Mutations in an antibody Fv modelled against an archaeal Lrp/AsnC family regulator

The target is an Lrp/AsnC family transcriptional regulator from Archaea.

Target sequence: MMAIGFILITTLPGREQEVRDKLDKIKLVTSRWMLFGEYDLLARVHSDDEFSLTKCIVEEIRPIDGIADTKTLLGAEI

Starting Fv, numbered sequentially along each chain: VH: QVQLVQSGAEVKKPGASVKVSCKAFGYTFTYHKIHWVRQAPGQGLEWVGWIRPSNGRTNYAQKFQGRVTMTRDTSISTAYMELSRLRSDDTAVYYCARKIRKTHALDIWGQGTMVTVSS VL: DIQMTQSPSSVSASVGDRVTIACRASESVLALVNWYQQRPGKAPQLLIYAGSYLHSGVPSRFSGSGSGTDFTLTINSLQPEDFATYYCQQEFLEPLTFGGGTKLEIK

Here is the predicted structure of the unmutated complex.
């Protein structure tokens, strides 16, 4: 596992389940959680490199209509 | 037509405050953050912060924390930036810009508001 | 804070030339770098987002590349309207930070 990203997601009101379901269809999204507080969802993305990570974020996650905002955190294998 | 229209130029003395307005046209104001970016004469671009119009949440660059307040009025699709305790090095053009949800880029900019701080 | 170092600070070129502008981040920003063009007296305008994606209406002679810390903007076959100042900007972490700019001047 070369690159790991954690995507914090704020959804539009009432769109949390819809966004979760769309995240489940994305191959590189390996896990996702519902959150309480400032963010509504967390997605874990595993990819071969930072380029593939960015491509998933930009082309597959950010375009999801129910998303209001995202924040990307880089992970590292320990 | 999507655009951001800012209030006119301001001349202020040190220690005063300025409040710049940014009115949005042609899109749903609450869907996108409004960022504020300034540019001192002959200098580059400096991020000031953003406001999320749907809920009024803000984030400010540390340099401006305690001196800047960003607000909005959703009934008139207008964002505001107020900068207090002005100094001469606050002289700059202040831009508002829309950060579009899907690209995370500042795709539409206001025309800029010149703020001049002089004795 | 992530520092964006842009080079060169200025470049002189002729219409028809190919120009490459570099931008280096002090730490990885993935490919989450935007490029803006600013003509004198005007607000910046978006050219490229997320490293390599061309903004709507931007001519194909503009291209962006890079990932991690090293990014480039390339302008193929310069046109008279391309003489402006160019800024890179990382959108990965707040505070958002811009490069110092590259002024592109006619030779």
């Amino acid at each position: 596992m070369m690159a790991i990203g954690f995507i914090l997601i704020t959804t539009l009101p009432g769109r949390e389940q819809e966004v979760r379901d769309k995240l489940d269809k994305i191959k590189l999204v390996t896990s996702r959680w519902m959150l309480f507080g400032e963010y509504d969802l967390l997605a874990r993305v595993h990819s071969d490199d930072e380029f593939s990570l960015t491509k998933c974020i930009v082309e597959e996650i950010r375009p999801i209509d129910g998303i209001a905002d995202t924040k990307t955190l880089l992970g590292a294998e320990i | 037509q999507v655009q951001l229209v800012q209030s006119g130029a301001e001349v202020k003395k040190p220690g005063a405050s300025v409040k710049v307005s940014c009115k949005a046209f042609g899109y749903t104001f609450t869907y996108h953050k409004i960022h504020w970016v300034r540019q001192a004469p002959g200098q580059g671009l400096e991020w000031v912060g953003w406001i999320r119009p749907s809920n009024g949440r803000t984030n400010y660059a540390q340099k401006f924390q305690g001196r800047v307040t960003m607000t909005r009025d959703t009934s008139i699709s207008t964002a505001y930036m107020e900068l207090s305790r002005l100094r001469s090095d606050d002289t700059a053009v202040y831009y508002c810009a829309r950060k579009i949800r899907k690209t995370h880029a500042l795709d539409i900019w206001g025309q800029g508001t010149m703020v001049t701080v002089s004795s | 804070d992530i520092q964006m170092t842009q080079s060169p600070s200025s470049v002189s070129a002729s219409v028809g030339d190919r120009v490459t502008i570099a931008c280096r981040a002090s730490e990885s920003v993935l490919a989450l770098v935007n490029w803006y063009q600013q003509r004198p007296g005007k607000a910046p305008q978006l050219l490229i987002y997320a490293g390599s994606y061309l903004h709507s209406g931007v001519p194909s002679r503009f291209s962006g590349s890079g990932s991690g810390t090293d990014f480039t903007l390339t302008i193929n076959s310069l046109q008279p309207e391309d003489f402006a100042t160019y800024y890179c900007q990382q959108e990965f972490l707040e505070p958002l930070t811009f490069g110092g700019g590259t002024k592109l001047e006619i030779k």

Every structure and outcome here reflects a prediction model's view of the interface, not a laboratory measurement.

Step 1 puts asparagine in place of H:Arg57 and tyrosine in place of H:Arg101 (H: and L: mark the heavy and light chains; target residues have no prefix). The variant is inferior by the score to the starting Fv, which remains the baseline. Position H:57 gives up only a marginal contact with Glu38. In CDR-H3, the tyrosine lies against Ile67 and Ala68 but lacks the arginine's hydrogen bond to the Ile67 backbone, a possible source of the cost.

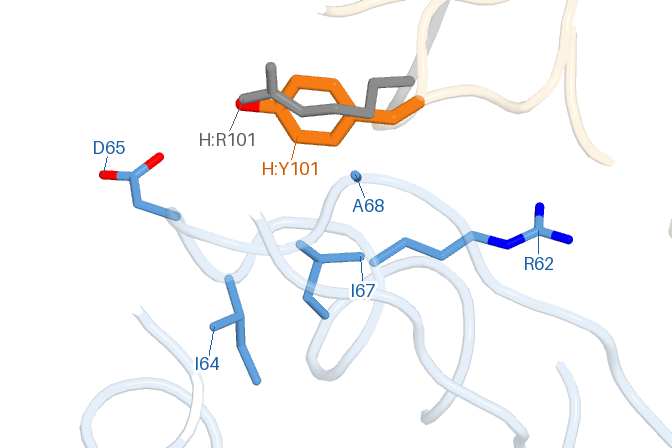
Tyrosine (orange) in place of H:Arg101 (gray), with target residues including Ile67 and Ala68 in blue. Throughout, dashed lines are the polar contacts of just the one model drawn; some don't hold up in repeat predictions, and the text doesn't count them.

In step 2, leucine in place of L:Ser28 and serine in place of L:Phe92 are together expected to hurt. The leucine cannot keep the CDR-L1 hydrogen bond to Glu50. In CDR-L3, a ring that covers Thr72 and Leu74 gives way to a serine that only grazes Thr72. Either loss could be responsible.

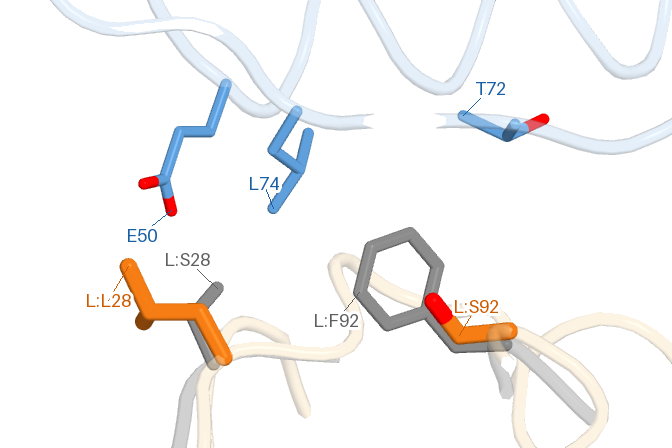
Leucine in place of L:Ser28 and serine in place of L:Phe92, with Glu50, Thr72 and Leu74.

Step 3, with tryptophan in place of H:Arg52 and lysine in place of H:Arg57, is about level with the baseline and is not kept. The tryptophan trades a salt bridge to Asp69 for packing against Ala68, while the lysine forms a salt bridge to Glu38. These CDR-H2 changes may offset each other.

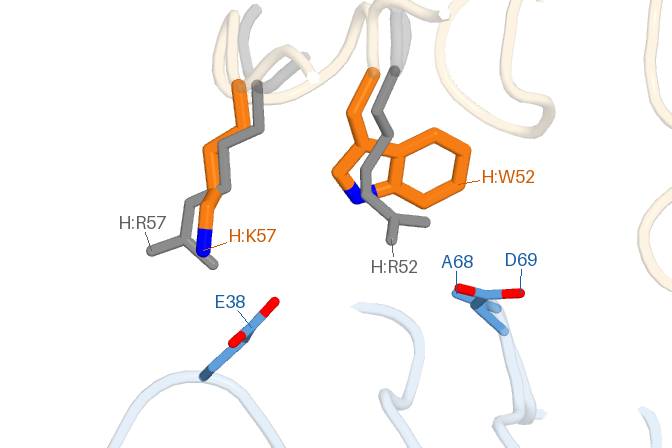
Tryptophan in place of H:Arg52 and lysine in place of H:Arg57, with Glu38, Ala68 and Asp69.

Step 4 introduces arginine in place of L:Leu32 and serine in place of L:Ala50, and is far inferior by the score. In the baseline, the leucine sits loosely by Thr54, Val58 and Arg62, and the alanine rests on Val58. The variant cannot be placed reliably, so repulsion from Arg62 and unwelcome polarity beside Val58 are only conjectures.

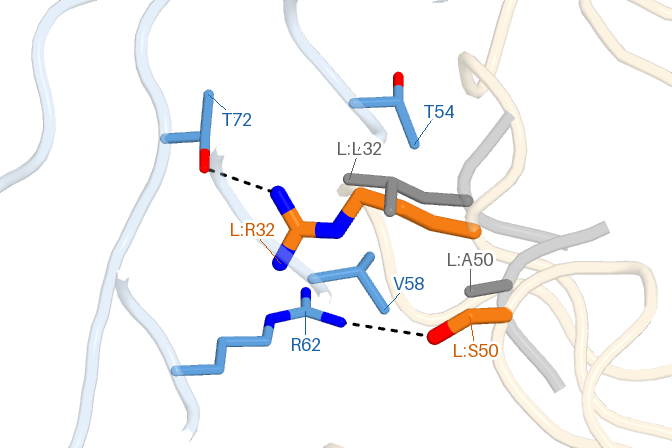
Arginine in place of L:Leu32 and serine in place of L:Ala50, with Thr54, Val58 and Arg62.

Tryptophan in place of L:Leu32 and leucine in place of L:Phe92, in step 5, are expected to hurt. The indole packs broadly against Thr54, Ile57, Val58 and Arg62, but position L:92 lets go of Thr72 and Leu74. L:Ala31 also leaves Thr54, and H:Lys102 leaves Pro63. These losses apparently outweigh the added packing.

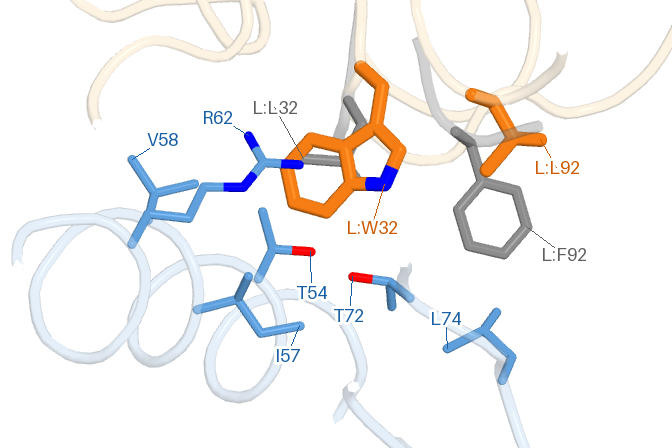
Tryptophan in place of L:Leu32 and leucine in place of L:Phe92, with Val58, Arg62, Thr72 and Leu74.

Step 6 tests glutamine in place of H:His104, which makes little difference and is not kept. The histidine packs against and hydrogen bonds to Arg62 and Thr70. Glutamine still lies against Arg62 and bonds to the Thr70 backbone, while H:Lys99 gains a salt bridge to Asp69. Another neutral polar side chain thus seems tolerable.

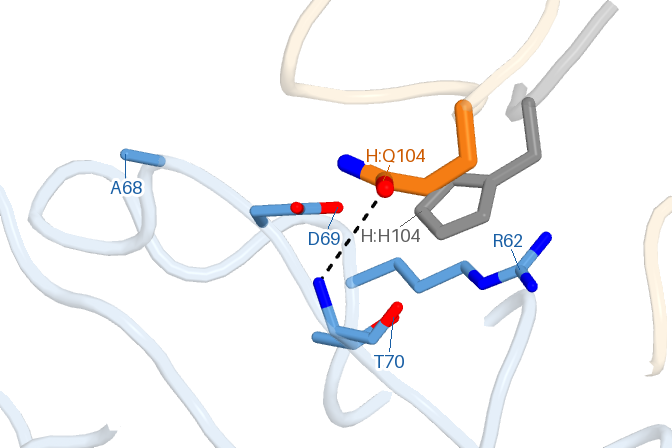
Glutamine in place of H:His104, with Arg62, Asp69 and Thr70.

Step 7 tests glutamate in place of H:His104, which is expected to hurt greatly. No dependable arrangement of the complex emerges. Because the similarly sized glutamine is tolerated, negative charge is the likely problem, perhaps through its closeness to Asp69.

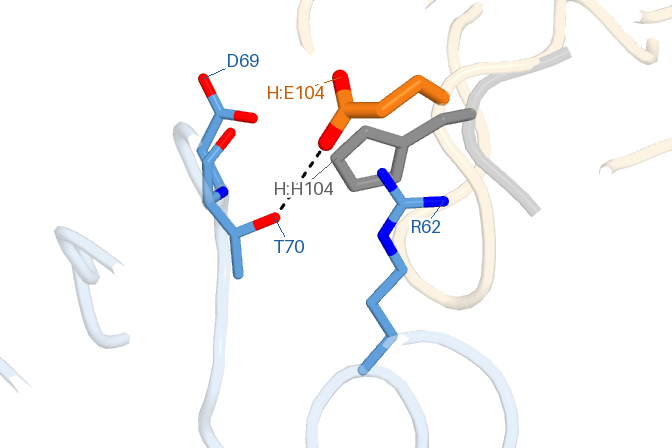
Glutamate in place of H:His104, with Arg62, Asp69 and Thr70.

With tyrosine in place of L:Ala31, step 8 is inferior by the score. The alanine touches only Thr54 on the target helix, whereas the tyrosine also reaches Glu50 and Phe51. The contacts do not explain the decline.

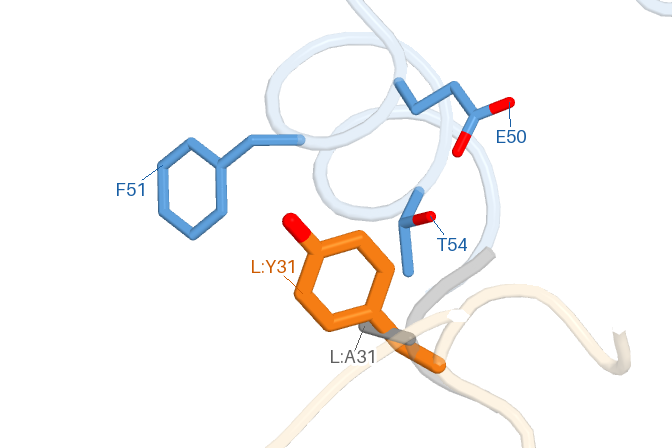
Tyrosine in place of L:Ala31, with Glu50, Phe51 and Thr54.

Step 9 combines phenylalanine in place of H:Lys33 with glutamate in place of L:Leu30 and is far inferior by the score. Its binding geometry is uncertain. The first mutation removes a salt bridge to Asp69, and the second puts an acid where leucine meets Glu50, Leu53 and Leu74. That partly hydrophobic, partly acidic patch plausibly disfavors a carboxylate, though neither mutation is tested alone.

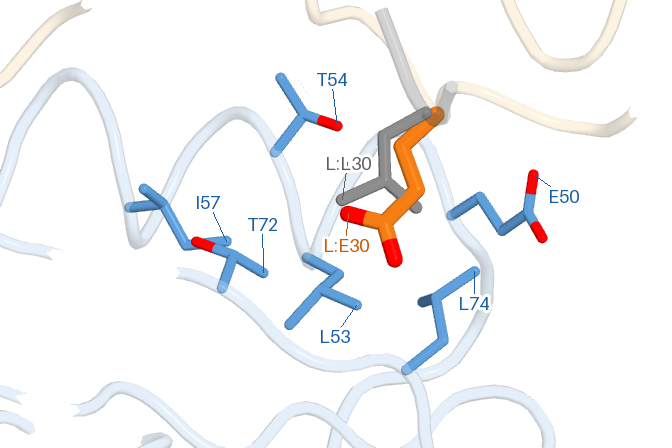
Glutamate in place of L:Leu30, overlaid on the baseline pose with Glu50, Leu53 and Leu74.

Step 10 combines tyrosine in place of H:Lys33 with serine in place of L:Leu93. It is superior by the score and becomes the baseline. The CDR-H1 tyrosine packs against Asp69, whose salt bridges to H:Lys33 and H:Arg52 give way to one with H:Lys99. H:Arg52 now bonds to the Thr11 backbone, and the serine gives up only a faint contact with Thr72. Less crowding of positive charges around Asp69 may contribute, but the gain belongs to the pair.

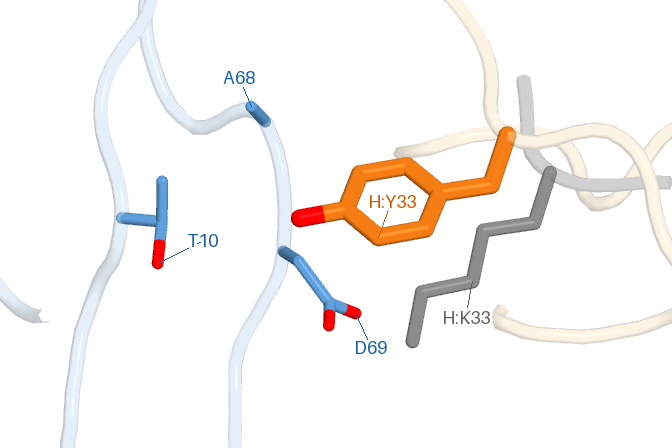
Tyrosine in place of H:Lys33, with Thr10, Ala68 and Asp69.

In step 11, alanine in place of H:Arg52 and methionine in place of H:Arg101 are expected to help, and both enter the baseline. The alanine drops the bond to Thr11 and makes no lasting contact, while nearby H:Ser54 settles against Pro13. Position H:101 exchanges a salt bridge to Asp65 and a backbone hydrogen bond to Ile67 for packing along Arg62, Ile67, Asp69 and Thr70, a surface that flexible methionine can plausibly follow.

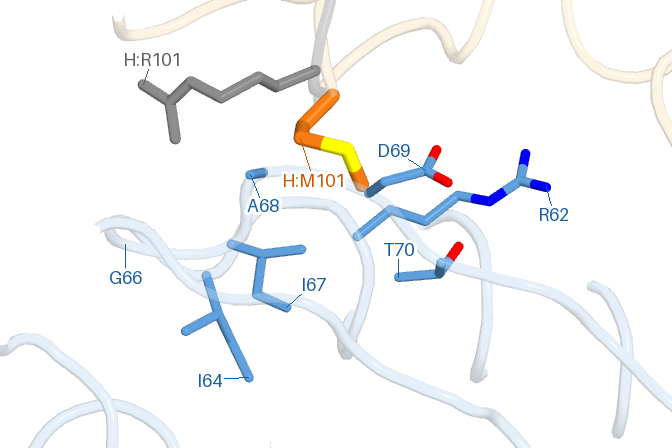
Methionine in place of H:Arg101, with Arg62, Ile67, Asp69 and Thr70.

Step 12 returns arginine in place of H:Met101 and is roughly equivalent by the score, so methionine stays. The polar links to Asp65 and Ile67 reappear and seem to serve about as well as methionine's packing. This suggests that the gain in step 11 owes more to alanine at H:52.

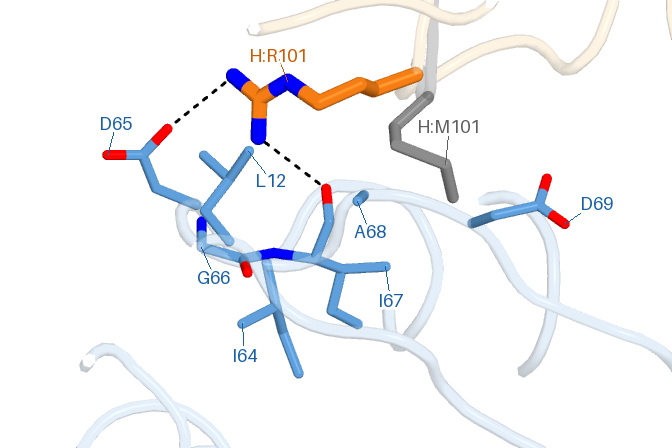
Arginine in place of H:Met101, with Asp65, Ile67 and Ala68.

Glutamine in place of H:His104 and leucine in place of L:Phe92 make step 13 far inferior by the score. The glutamine stays against Arg62 but here forms no hydrogen bond to Thr70, and the leucine reaches Thr72 but not Leu74. The missing ring is a suspect, as in steps 2 and 5, although glutamine may also suit this baseline less well than the earlier one.

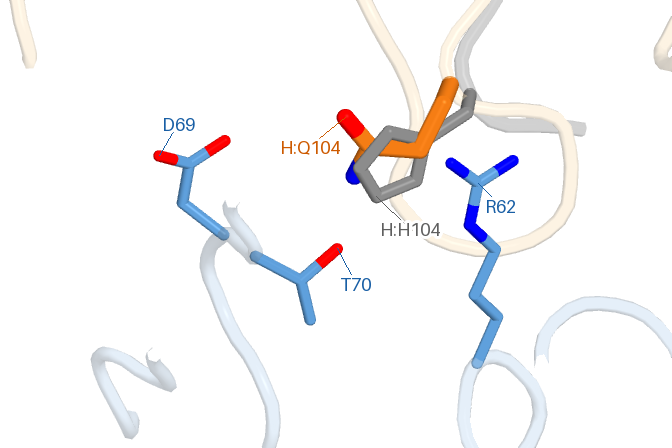
Glutamine in place of H:His104, with Arg62, Asp69 and Thr70.

Step 14, tyrosine in place of L:Leu30, is expected to hurt severely. The tyrosine keeps contact with Glu50 and Leu74 and adds a hydrogen bond to the Leu74 backbone. However, L:Phe92 separates from Thr72 and H:Met101 from Arg62, so the larger ring may shift how the Fv sits.

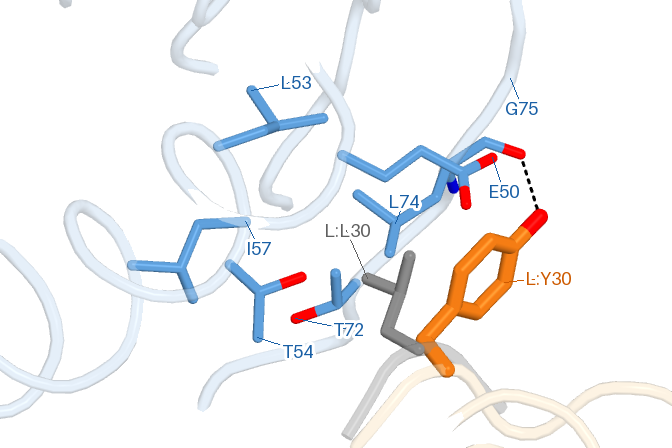
Tyrosine in place of L:Leu30, with Glu50, Thr72 and Leu74.

Step 15 puts valine in place of both H:Tyr33 and L:Leu30, with a far inferior result by the score. The light-chain valine still meets Glu50 and Leu74, along with Leu53. The heavy-chain valine no longer reaches Ala68 or Asp69, and neighboring contacts with Leu12 and Pro13 vanish, making H:33 the likelier cause.

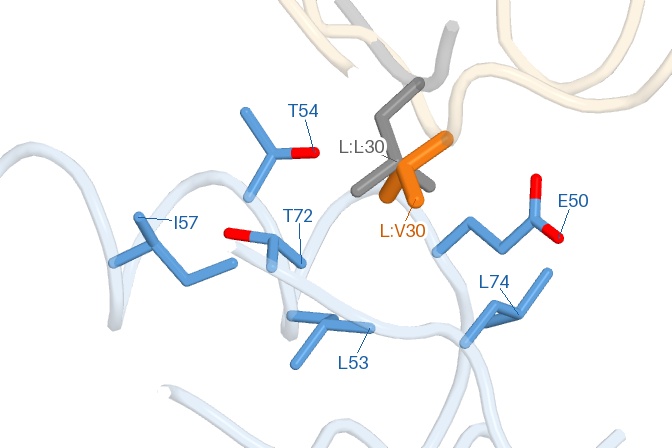
Valine in place of L:Leu30, with Glu50, Leu53 and Leu74.

In step 16, glycine in place of H:Tyr33 and serine in place of L:Glu94 are expected to hurt greatly. The modelled complex is too uncertain to read. Glycine removes the ring that covers Ala68 and Asp69, and serine removes a salt bridge to Lys71. Any relief of repulsion between L:Glu94 and Asp69 seems insufficient to compensate.

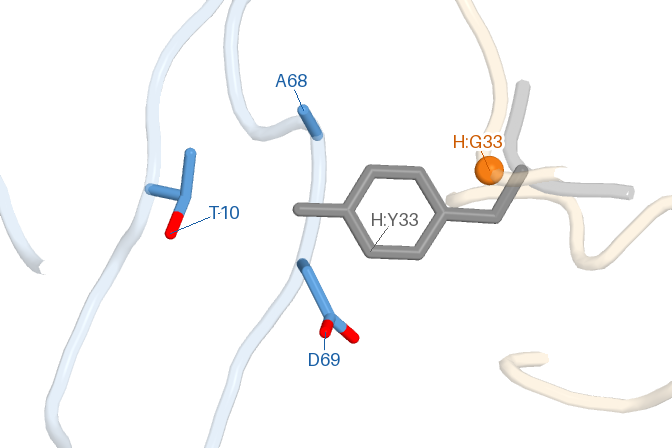
Glycine in place of H:Tyr33, with Thr10, Ala68 and Asp69.

Step 17 brings tryptophan in place of H:Thr103 and tyrosine in place of L:Glu94, and is far inferior by the score. Where threonine only brushes Arg62, tryptophan spreads over Val58, Arg62 and Pro63, and the tyrosine hydrogen bonds to Asp69. The salt bridges from L:Glu94 to Lys71 and from H:Lys99 to Asp69 both disappear, which may cost more than the new contacts supply.

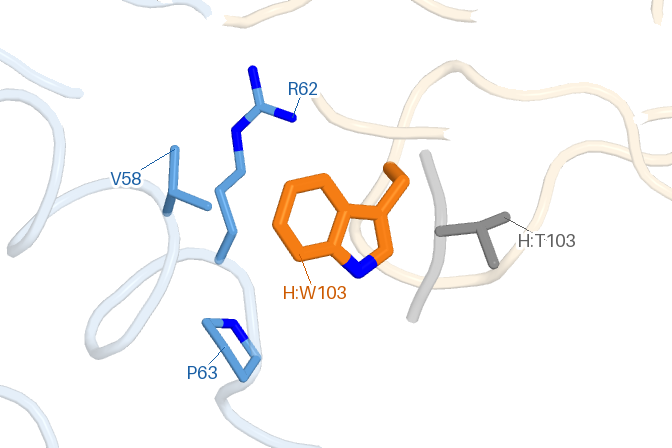
Tryptophan in place of H:Thr103, with Val58, Arg62 and Pro63 and the baseline Fv overlaid on the new pose.

With tyrosine in place of L:Leu32, step 18 is superior by the score and becomes the baseline. The loosely fitting leucine gives way to a ring that packs against Arg62 and Thr72 and hydrogen bonds to Thr72. L:Phe92 loses Thr72 and Leu74, and H:Met101 loses Arg62, so the tyrosine appears to take over part of their role, its hydroxyl suiting the polar threonine.

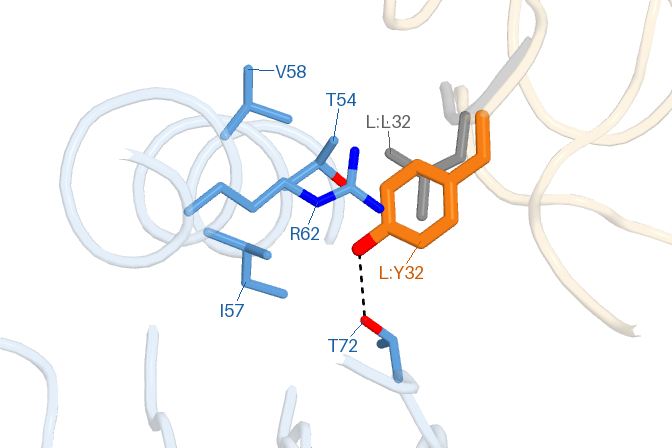
Tyrosine in place of L:Leu32, with Val58, Arg62 and Thr72.

The step 18 design is the best overall, far superior to the start by the score and with a confidently predicted interface. It carries H:Tyr33, H:Ala52, H:Met101, L:Tyr32 and L:Ser93.

Final sequence: VH: QVQLVQSGAEVKKPGASVKVSCKAFGYTFTYHYIHWVRQAPGQGLEWVGWIAPSNGRTNYAQKFQGRVTMTRDTSISTAYMELSRLRSDDTAVYYCARKIMKTHALDIWGQGTMVTVSS VL: DIQMTQSPSSVSASVGDRVTIACRASESVLAYVNWYQQRPGKAPQLLIYAGSYLHSGVPSRFSGSGSGTDFTLTINSLQPEDFATYYCQQEFSEPLTFGGGTKLEIK

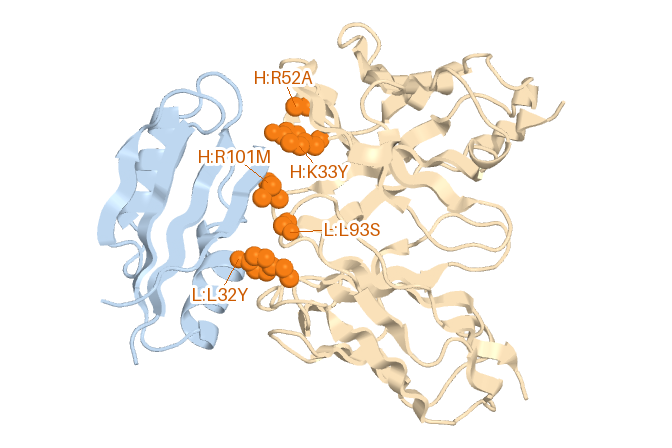
The final complex, with the target pale blue, the Fv pale orange and the side chains that differ from the start as orange spheres.

The predictions favor a heavy chain that covers the target from Ile67 to Thr70. This involves tyrosine at H:33 against Ala68 and Asp69, lysine at H:99 paired with Asp69, methionine or arginine at H:101, and a hydrogen-bonding residue, most dependably histidine, at H:104 by Arg62 and Thr70. A small side chain appears preferable at H:52, with H:Tyr31 and H:Ser54 resting on Leu12 and Pro13.

On the light chain, they favor leucine at L:30 against Glu50 and Leu74, and tyrosine at L:32 between Arg62 and Thr72. L:Ala50 and L:Tyr53 cover the helix at Val58 and Glu59, and L:Glu91 pairs with Arg62. The predictions disfavor glutamate at H:104 and tyrosine at L:30 or L:31. On evidence from paired mutations only, they also disfavor shrinking H:Tyr33 or L:Phe92, replacing L:Glu94, and placing like charges beside Glu50 or Arg62. Extra contact from a bulkier side chain is not in itself enough to improve predicted binding.